The target is a DUF2283 domain-containing protein from Methanobacteriaceae.

Target sequence: MVQLIKRYEDDIDLLYLKVDKDYQIVRTIDAGDVILDFDKDNKLVAVELLQASKILNISSDILKEDFDVKVKVRSERSDVIADASFSFIIDGKDVARHVHAKTTVPDISISNQNLKLIEKT

Starting nanobody, numbered sequentially along the chain: QVQLVESGGGLVQAGGSLRLSCTASGRTDNIHWAAWFRQAPGKEREFLATVRLVVGLKYYMDSVKGRFTISRDKGKNTVYLQMDSLKPEDTAVYYCTAFDREFLKFKYWGQGTQVTVSS

Co-folded model of the target and the binder:
């Protein structure tokens, strides 16, 4: 499972997740609630959520803290499908959120990929 | 390594319009978002609008939504802010800025252009 790192820009409510390696982006896909960046081998290298607090229904103060996320991306026929599962700890309790995004991209082939961000409070 | 230059500010009557430009030079291949902020005297910097370069996704703060439009000219390395229905409270120095994906922040800032809206 590939390791992610995160940055939250609260001024614009942008959550940026990227792989912790050097990469070069050759394709960017707007899948609705998420933007997906891929390298030349169709490996997911970044996930960007604009309006992240609204999409996740989680305050920006929580998004500035540590949380876990798992990202799965694949293609089915001409669809690119992304699933992001978020785990927050709020007042000592686990809170889960899920983002499902799908968009049509002709002639794309993306194998199943799993990426994770694990942070501890 | 990236320079941003704003232009197009000036004095305008309330209800009027201005178009600001922000031209980038240097190595722009890591620049993923462009944004406009403003700062009135004695106040904190305020985010206004952003655009994801390449895909063109745009977002506006509620205070300017419907009045301001962010756009880009890919061939000229230029981002614009069209400001319509201007109000005296829009008076500020307007800054363009660029988000660098390697540093994960708005690393590059222009020097600003003054917009003054008279009543």
């Amino acid at each position: 499972m590939v390791q992610l790192i995160k940055r939250y820009e609260d001024d614009i409510d942008l959550l940026y997740l990227k792989v912790d390696k050097d990469y070069q982006i050759v394709r960017t896909i707007d899948a609705g609630d998420v933007i997906l960046d891929f390298d030349k081998d169709n490996k997911l290298v970044a996930v960007e959520l604009l309006q992240a607090s609204k999409i996740l229904n989680i305050s920006s103060d929580i998004l500035k803290e540590d949380f876990d996320v798992k990202v799965k991306v694949r293609s089915e026929r001409s669809d690119v499908i992304a699933d992001a599962s978020f785990s927050f700890i709020i007042d000592g309790k686990d809170v889960a959120r899920h983002v499902h995004a799908k968009t049509t991209v002709p002639d794309i082939s993306i194998s199943n990929q799993n990426l994770k961000l694990i942070e501890k409070t | 390594q990236v320079q941003l230059v704003e232009s197009g500010g000036g004095l305008v009557q309330a209800g009027g319009s201005l178009r600001l430009s922000c031209t980038a030079s240097g190595r722009t291949d890591n620049i993923h978002w462009a944004a406009w902020f403003r700062q009135a005297p004695g106040k904190e910097r305020e985010f206004l609008a952003t655009v994801r370069l390449v895909v063109g996704l745009k977002y506006y703060m509620d205070s300017v939504k419907g009045r301001f439009t962010i756009s880009r000219d890919k061939g000229k390395n230029t981002v614009y802010l069209q400001m319509d229905s201007l109000k005296p409270e829009d008076t500020a120095v307007y800054y363009c800025t660029a988000f660098d994906r390697e540093f994960l922040k708005f690393k590059y800032w222009g020097q600003g252009t003054q917009v003054t809206v008279s009543s």

All structures and binding effects described here come from computation, not from measurements at the bench.

The W33V variant is predicted to bind the target far worse than the starting design. The binder's W33, in CDR1, lies against the target's L14, I35 and L50 and hydrogen-bonds to its E48. Valine has neither the broad ring nor the hydrogen-bond donor, which may be why no reliable complex emerges.

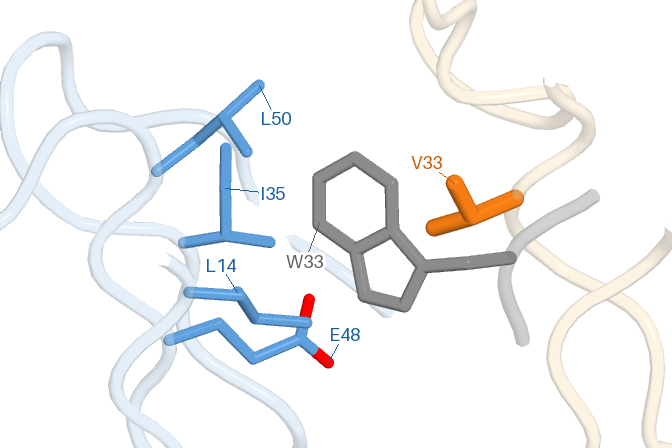
W33V beside the target's L14, I35, E48 and L50, with the old side chain gray, the new one orange and target residues blue. In every panel, a dashed line is a polar contact in that particular model; a bond that most other predictions lack is treated as absent in the text.

If the binder is given H32Y+Y59N, it is expected to bind much more weakly. H32 in CDR1 hydrogen-bonds to the target's Y16, while Y59 in CDR2 rests on the target's L50 and Q51. One swap adds bulk and the other removes an aromatic surface, but without a trustworthy model of the complex, I can't divide the blame.

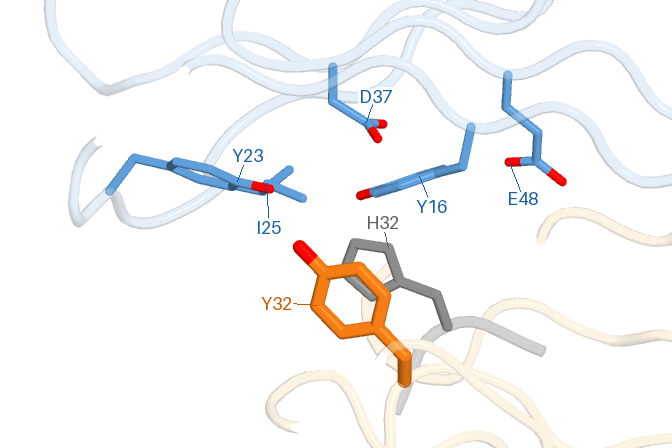
H32Y with the target's Y16, Y23, I25, D37 and E48.

With H32A, the predicted interaction is reinforced, and this becomes the best design so far. Alanine gives up the hydrogen bond to the target's Y16 and makes no consistent contact, while the binder's R101 loses touch with the target's Y23. These losses don't explain the gain, though histidine is evidently dispensable here.

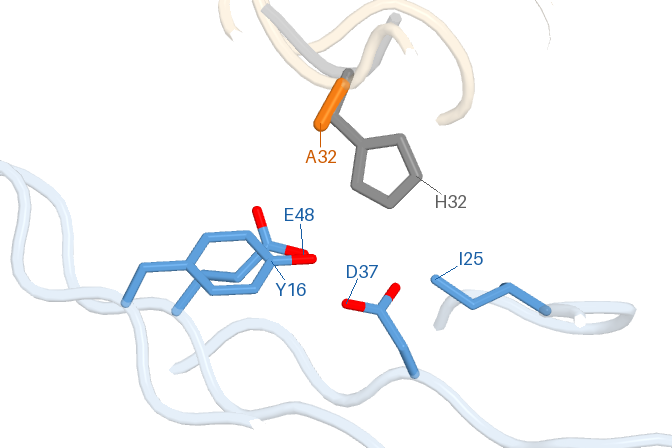
H32A with the target's Y16, I25, D37 and E48.

With L104W+K105F in CDR3, the binder's modelled hold loosens relative to the H32A design. Tryptophan keeps leucine's contacts with the target's I5, R7, Y16 and K18, and adds K6 and a backbone hydrogen bond to R7. K105 only grazes the target's E9, whereas phenylalanine leans on R7. The binder's R101, meanwhile, comes off Y16. The extra bulk may unsettle the loop, so more contact need not mean a better fit.

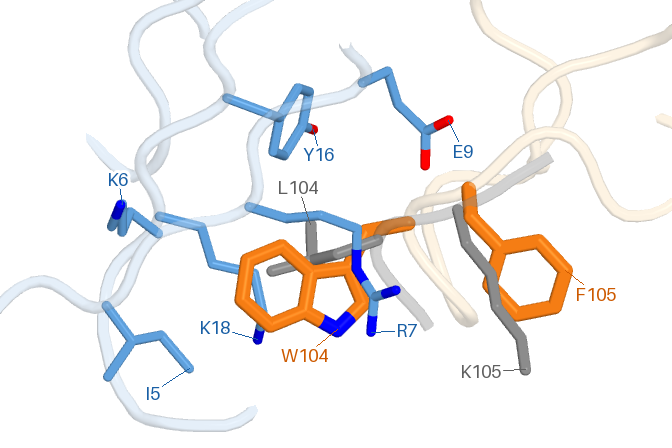
L104W+K105F with the target's I5, K6, R7, E9, Y16 and K18.

The T50S+F99V variant is predicted to bind far worse. The binder's T50, in CDR2, touches the target's L50, and F99, in CDR3, spreads across the target's E9, L14 and Y16. Both swaps trim away nonpolar surface, and no convincing complex remains. I suspect the lost ring, but neither swap is tested alone.

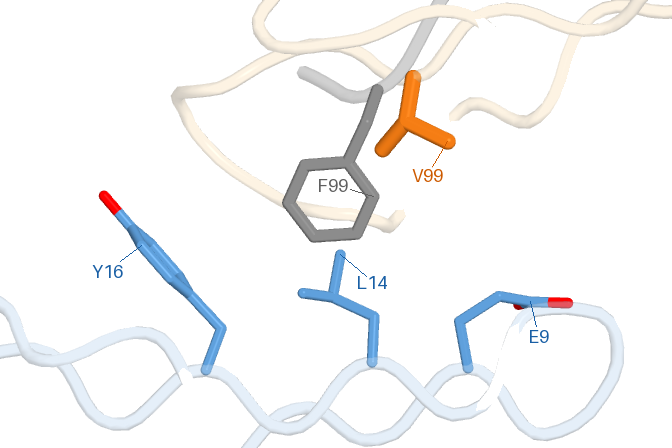
F99V with the target's E9, L14 and Y16.

Given L57T, the binder is expected to bind better, and the swap joins H32A in the best design so far. This CDR2 leucine sits against the target's I35; threonine instead hydrogen-bonds to the target's D30, which the binder's V55 now touches too. A small hydroxyl-bearing side chain seems to suit this spot, where a carboxylate borders the hydrophobic patch.

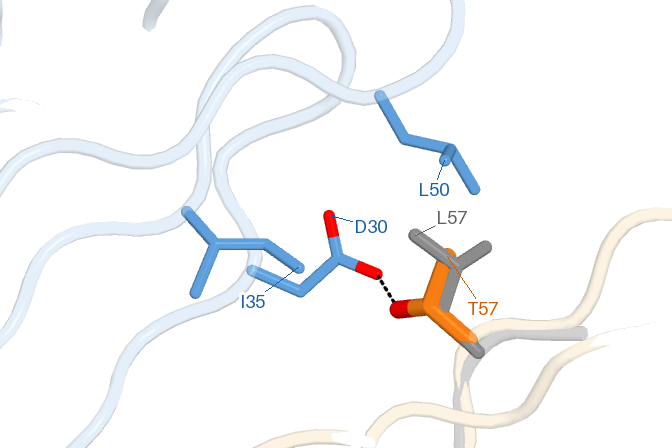
L57T with the target's D30, I35 and L50.

W33V+F106L severely undermines the computed interaction. V33 only brushes the target's I12 and L14, and L106 in CDR3 loses phenylalanine's contacts with the target's E9 and I12. The binder's F99 moves from L14 and Y16 to I12, and its Y59 leaves L50. A new salt bridge from the binder's K107 to E9 and a backbone hydrogen bond from R101 to Y16 apparently cannot make up for the disrupted core.

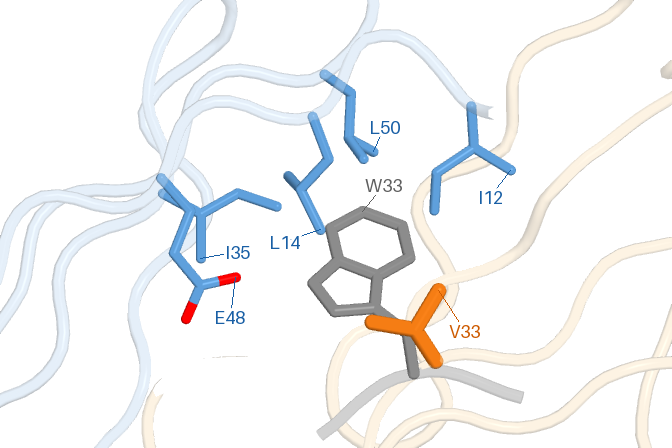
W33V with the target's I12, L14, I35, E48 and L50.

With L104N, the binder's hold is predicted to loosen greatly. Asparagine still meets the target's R7 and K18, but loses the contact with Y16 and the backbone hydrogen bond to R7. The binder's F99 also leaves the target's L14, and V55 leaves D30. In this version of CDR3, leucine may help seat the loop against Y16.

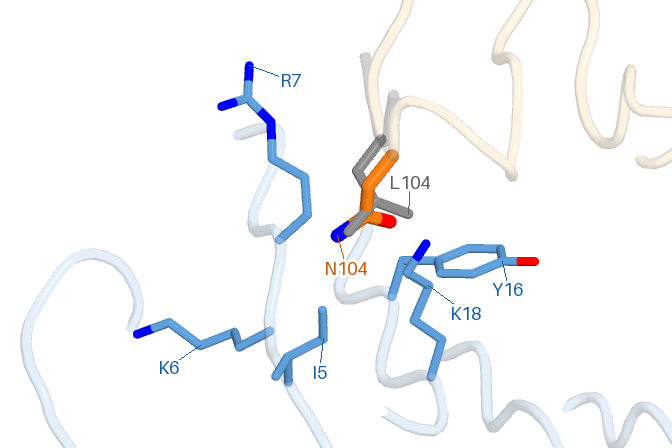
L104N with the target's I5, K6, R7, Y16 and K18.

The W33V+K105E variant binds far worse in the prediction, with no dependable binding position. The binder's K105 only skims the target's R7 and E9. Since removing tryptophan from the target's L14, I35, L50 and E48 is already so damaging by itself, we learn little about the charge reversal.

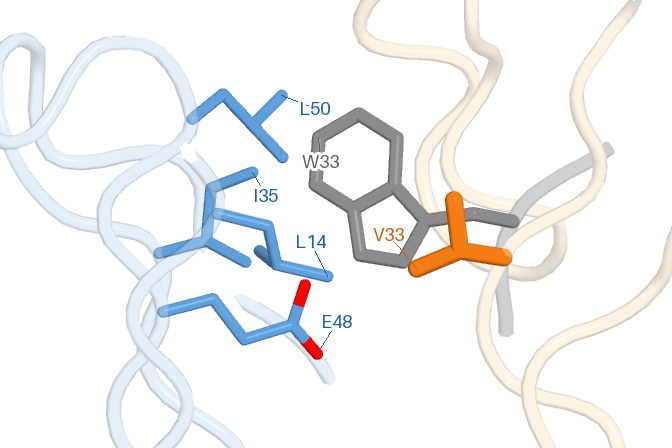
W33V with the target's L14, I35, E48 and L50.

If the binder carries Y59R+F106W, it is expected to bind much less well. R59 keeps tyrosine's contact with the target's L50 and hydrogen-bonds to the backbone of the target's G32, but drops Q51. W106 meets the target's E9 and I12 just as phenylalanine does, while the binder's T50 slips off L50. These modest changes don't account for so large a loss.

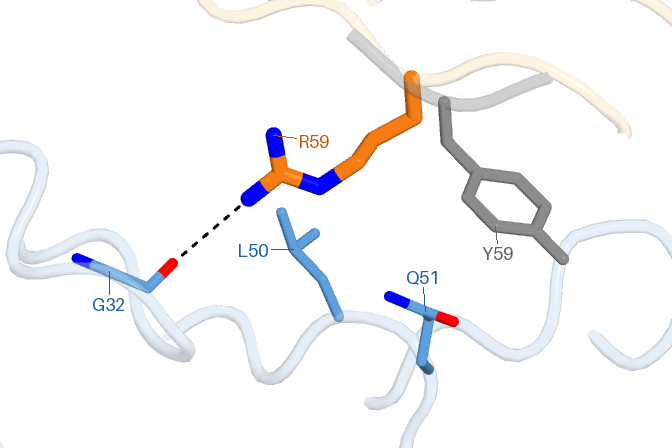
Y59R with the target's G32, L50 and Q51.

W33S badly undermines the predicted interaction, leaving no credible complex. Serine can donate a hydrogen bond, but is probably too short to reach the target's E48, and it offers little to the target's L14, I35 and L50. Like valine, it points to a need for tryptophan's size.

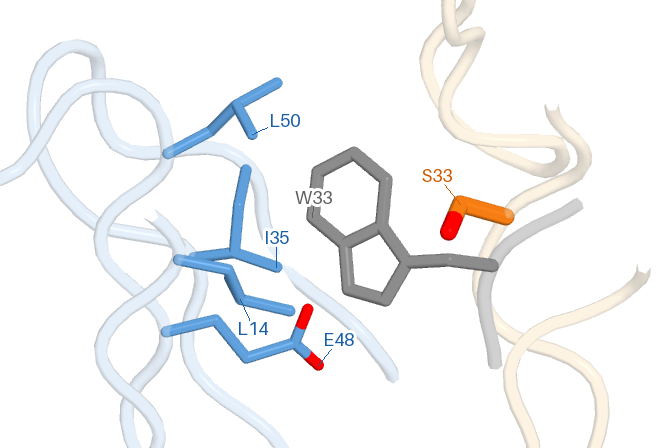
W33S with the target's L14, I35, E48 and L50.

With R101H+L104N, the modelled hold tightens, and both swaps enter the best design so far. H101 keeps arginine's contacts with the target's Y16 and I25, adds Y23, and makes a backbone hydrogen bond to K18. N104 again touches just R7 and K18. The binder's T50 gains the target's I12 and F99 gains R7, although V55 leaves D30 and the binder's E102 approaches the like-charged D22.

Because L104N alone is so harmful in the same background, R101H is what turns it around. Histidine may fit between the target's tyrosines better and put less positive charge near K18. Whether it would do as well with leucine at 104 is untested.

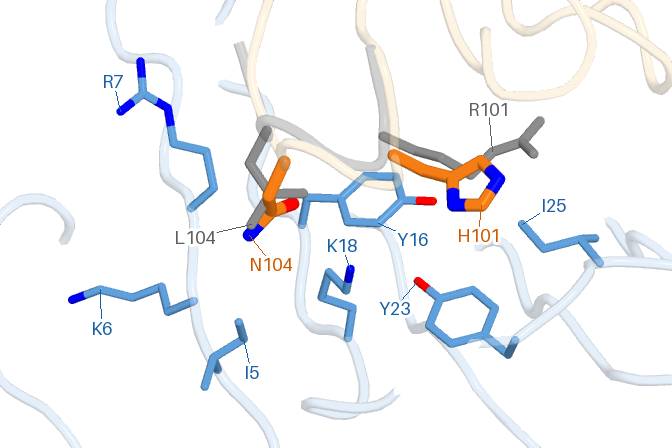
R101H+L104N with the target's I5, K6, R7, Y16, K18, Y23 and I25.

The R52N variant is predicted to bind worse. The binder's R52, in CDR2, lies along the target's I35 and forms salt bridges with D37 and E48. Asparagine manages only a hydrogen bond to E48, though the binder's V54 picks up the target's T28. This acidic pair seems to want a long, positively charged partner.

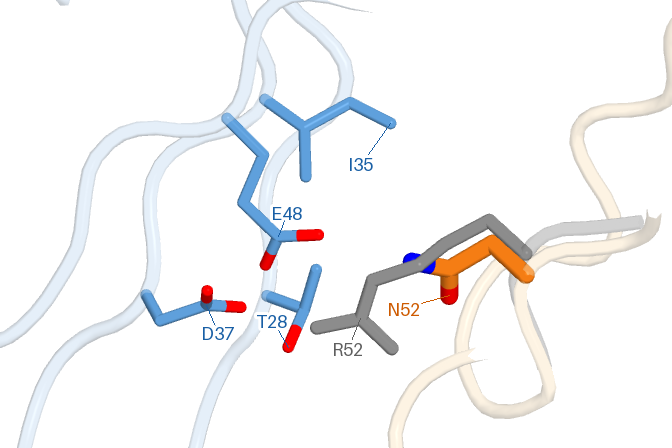
R52N with the target's T28, I35, D37 and E48.

Given F106L alone, the binder is expected to bind less well. Leucine preserves the contacts with the target's E9 and I12, including the backbone hydrogen bond to E9. But the binder's T50, F99 and H101 lose the target's I12, R7 and Y23, respectively, even as Y59 gains a hydrogen bond to Q51. The phenyl ring may help hold its neighbours in place.

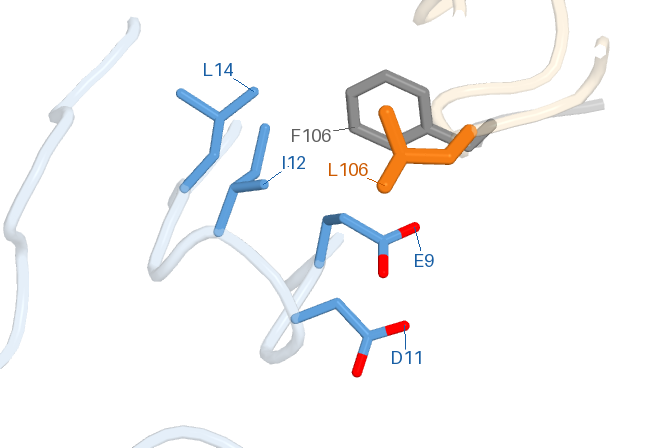
F106L with the target's E9, D11, I12 and L14.

W33V, made on the current best design, sharply undermines the computed interaction, and again no reliable complex forms. The improvements elsewhere apparently cannot replace the ring's cover of the target's L14, I35 and L50 or its hydrogen bond to E48.

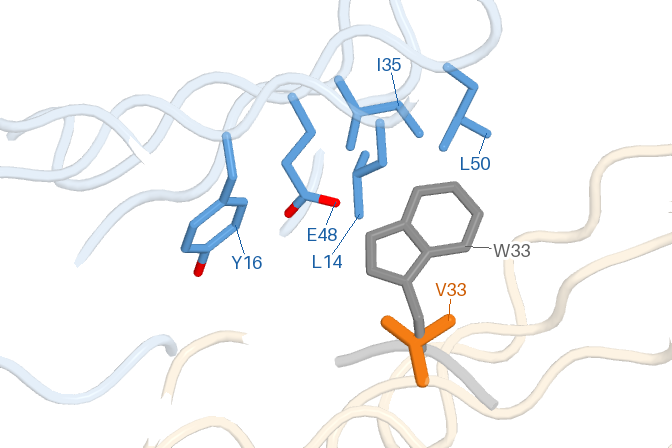
W33V with the target's L14, Y16, I35, E48 and L50.

With R27K+K105R, the binder's hold is predicted to tighten, and both swaps are kept. Position 27 in CDR1 has no lasting target contact with either side chain, and R105 lies against the target's R7 as lysine does. Both swaps conserve charge, and the contacts neither explain the gain nor say which is responsible.

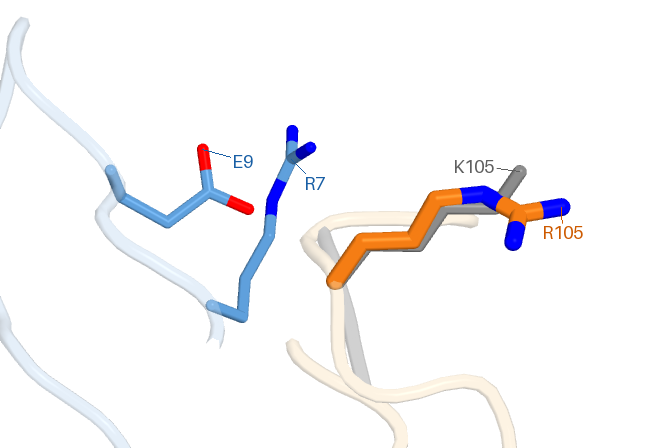
K105R with the target's R7 and E9.

That design, carrying R27K+H32A+L57T+R101H+L104N+K105R, is the best overall. It is predicted to bind far better than the start, and its interface is modelled with confidence.

Final sequence: QVQLVESGGGLVQAGGSLRLSCTASGKTDNIAWAAWFRQAPGKEREFLATVRLVVGTKYYMDSVKGRFTISRDKGKNTVYLQMDSLKPEDTAVYYCTAFDHEFNRFKYWGQGTQVTVSS

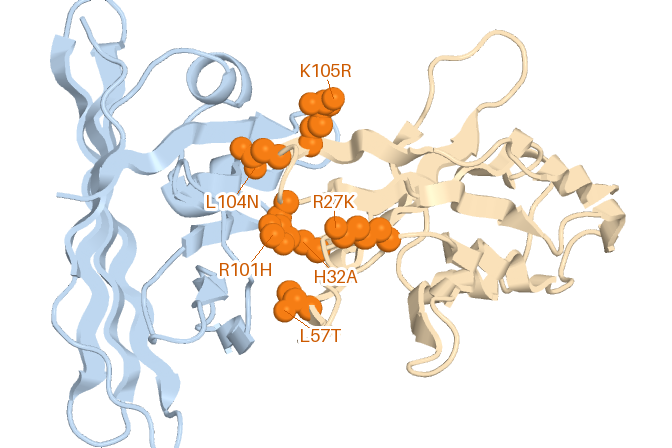
The whole final complex, with the target pale blue, the binder pale orange and side chains that differ from the start as orange spheres.

What the predictions favor for this target is an aromatic core with well-matched polar partners around it. The binder's W33 should cover the target's L14, I35 and L50 and hydrogen-bond to E48, while R52 supplies the positive charge for D37 and E48. Phenylalanine is preferred over leucine at 106, against the target's E9 and I12. The binder's F99, T50 and Y59 are worth keeping, though they are only changed in pairs of swaps, and the untested framework residues F37 and F47 cover the target's D11 and I12.

Around that core, the models favor a small alanine at binder position 32, threonine at 57 for the target's D30, and histidine at 101 among the target's Y16, Y23 and I25, together with asparagine at 104. K27 and R105 are supported only as a pair. The things to avoid are shrinking W33 or F106, removing R52's charge, putting asparagine at 104 while 101 is still arginine, and assuming that bulkier side chains in CDR3 will improve predicted binding.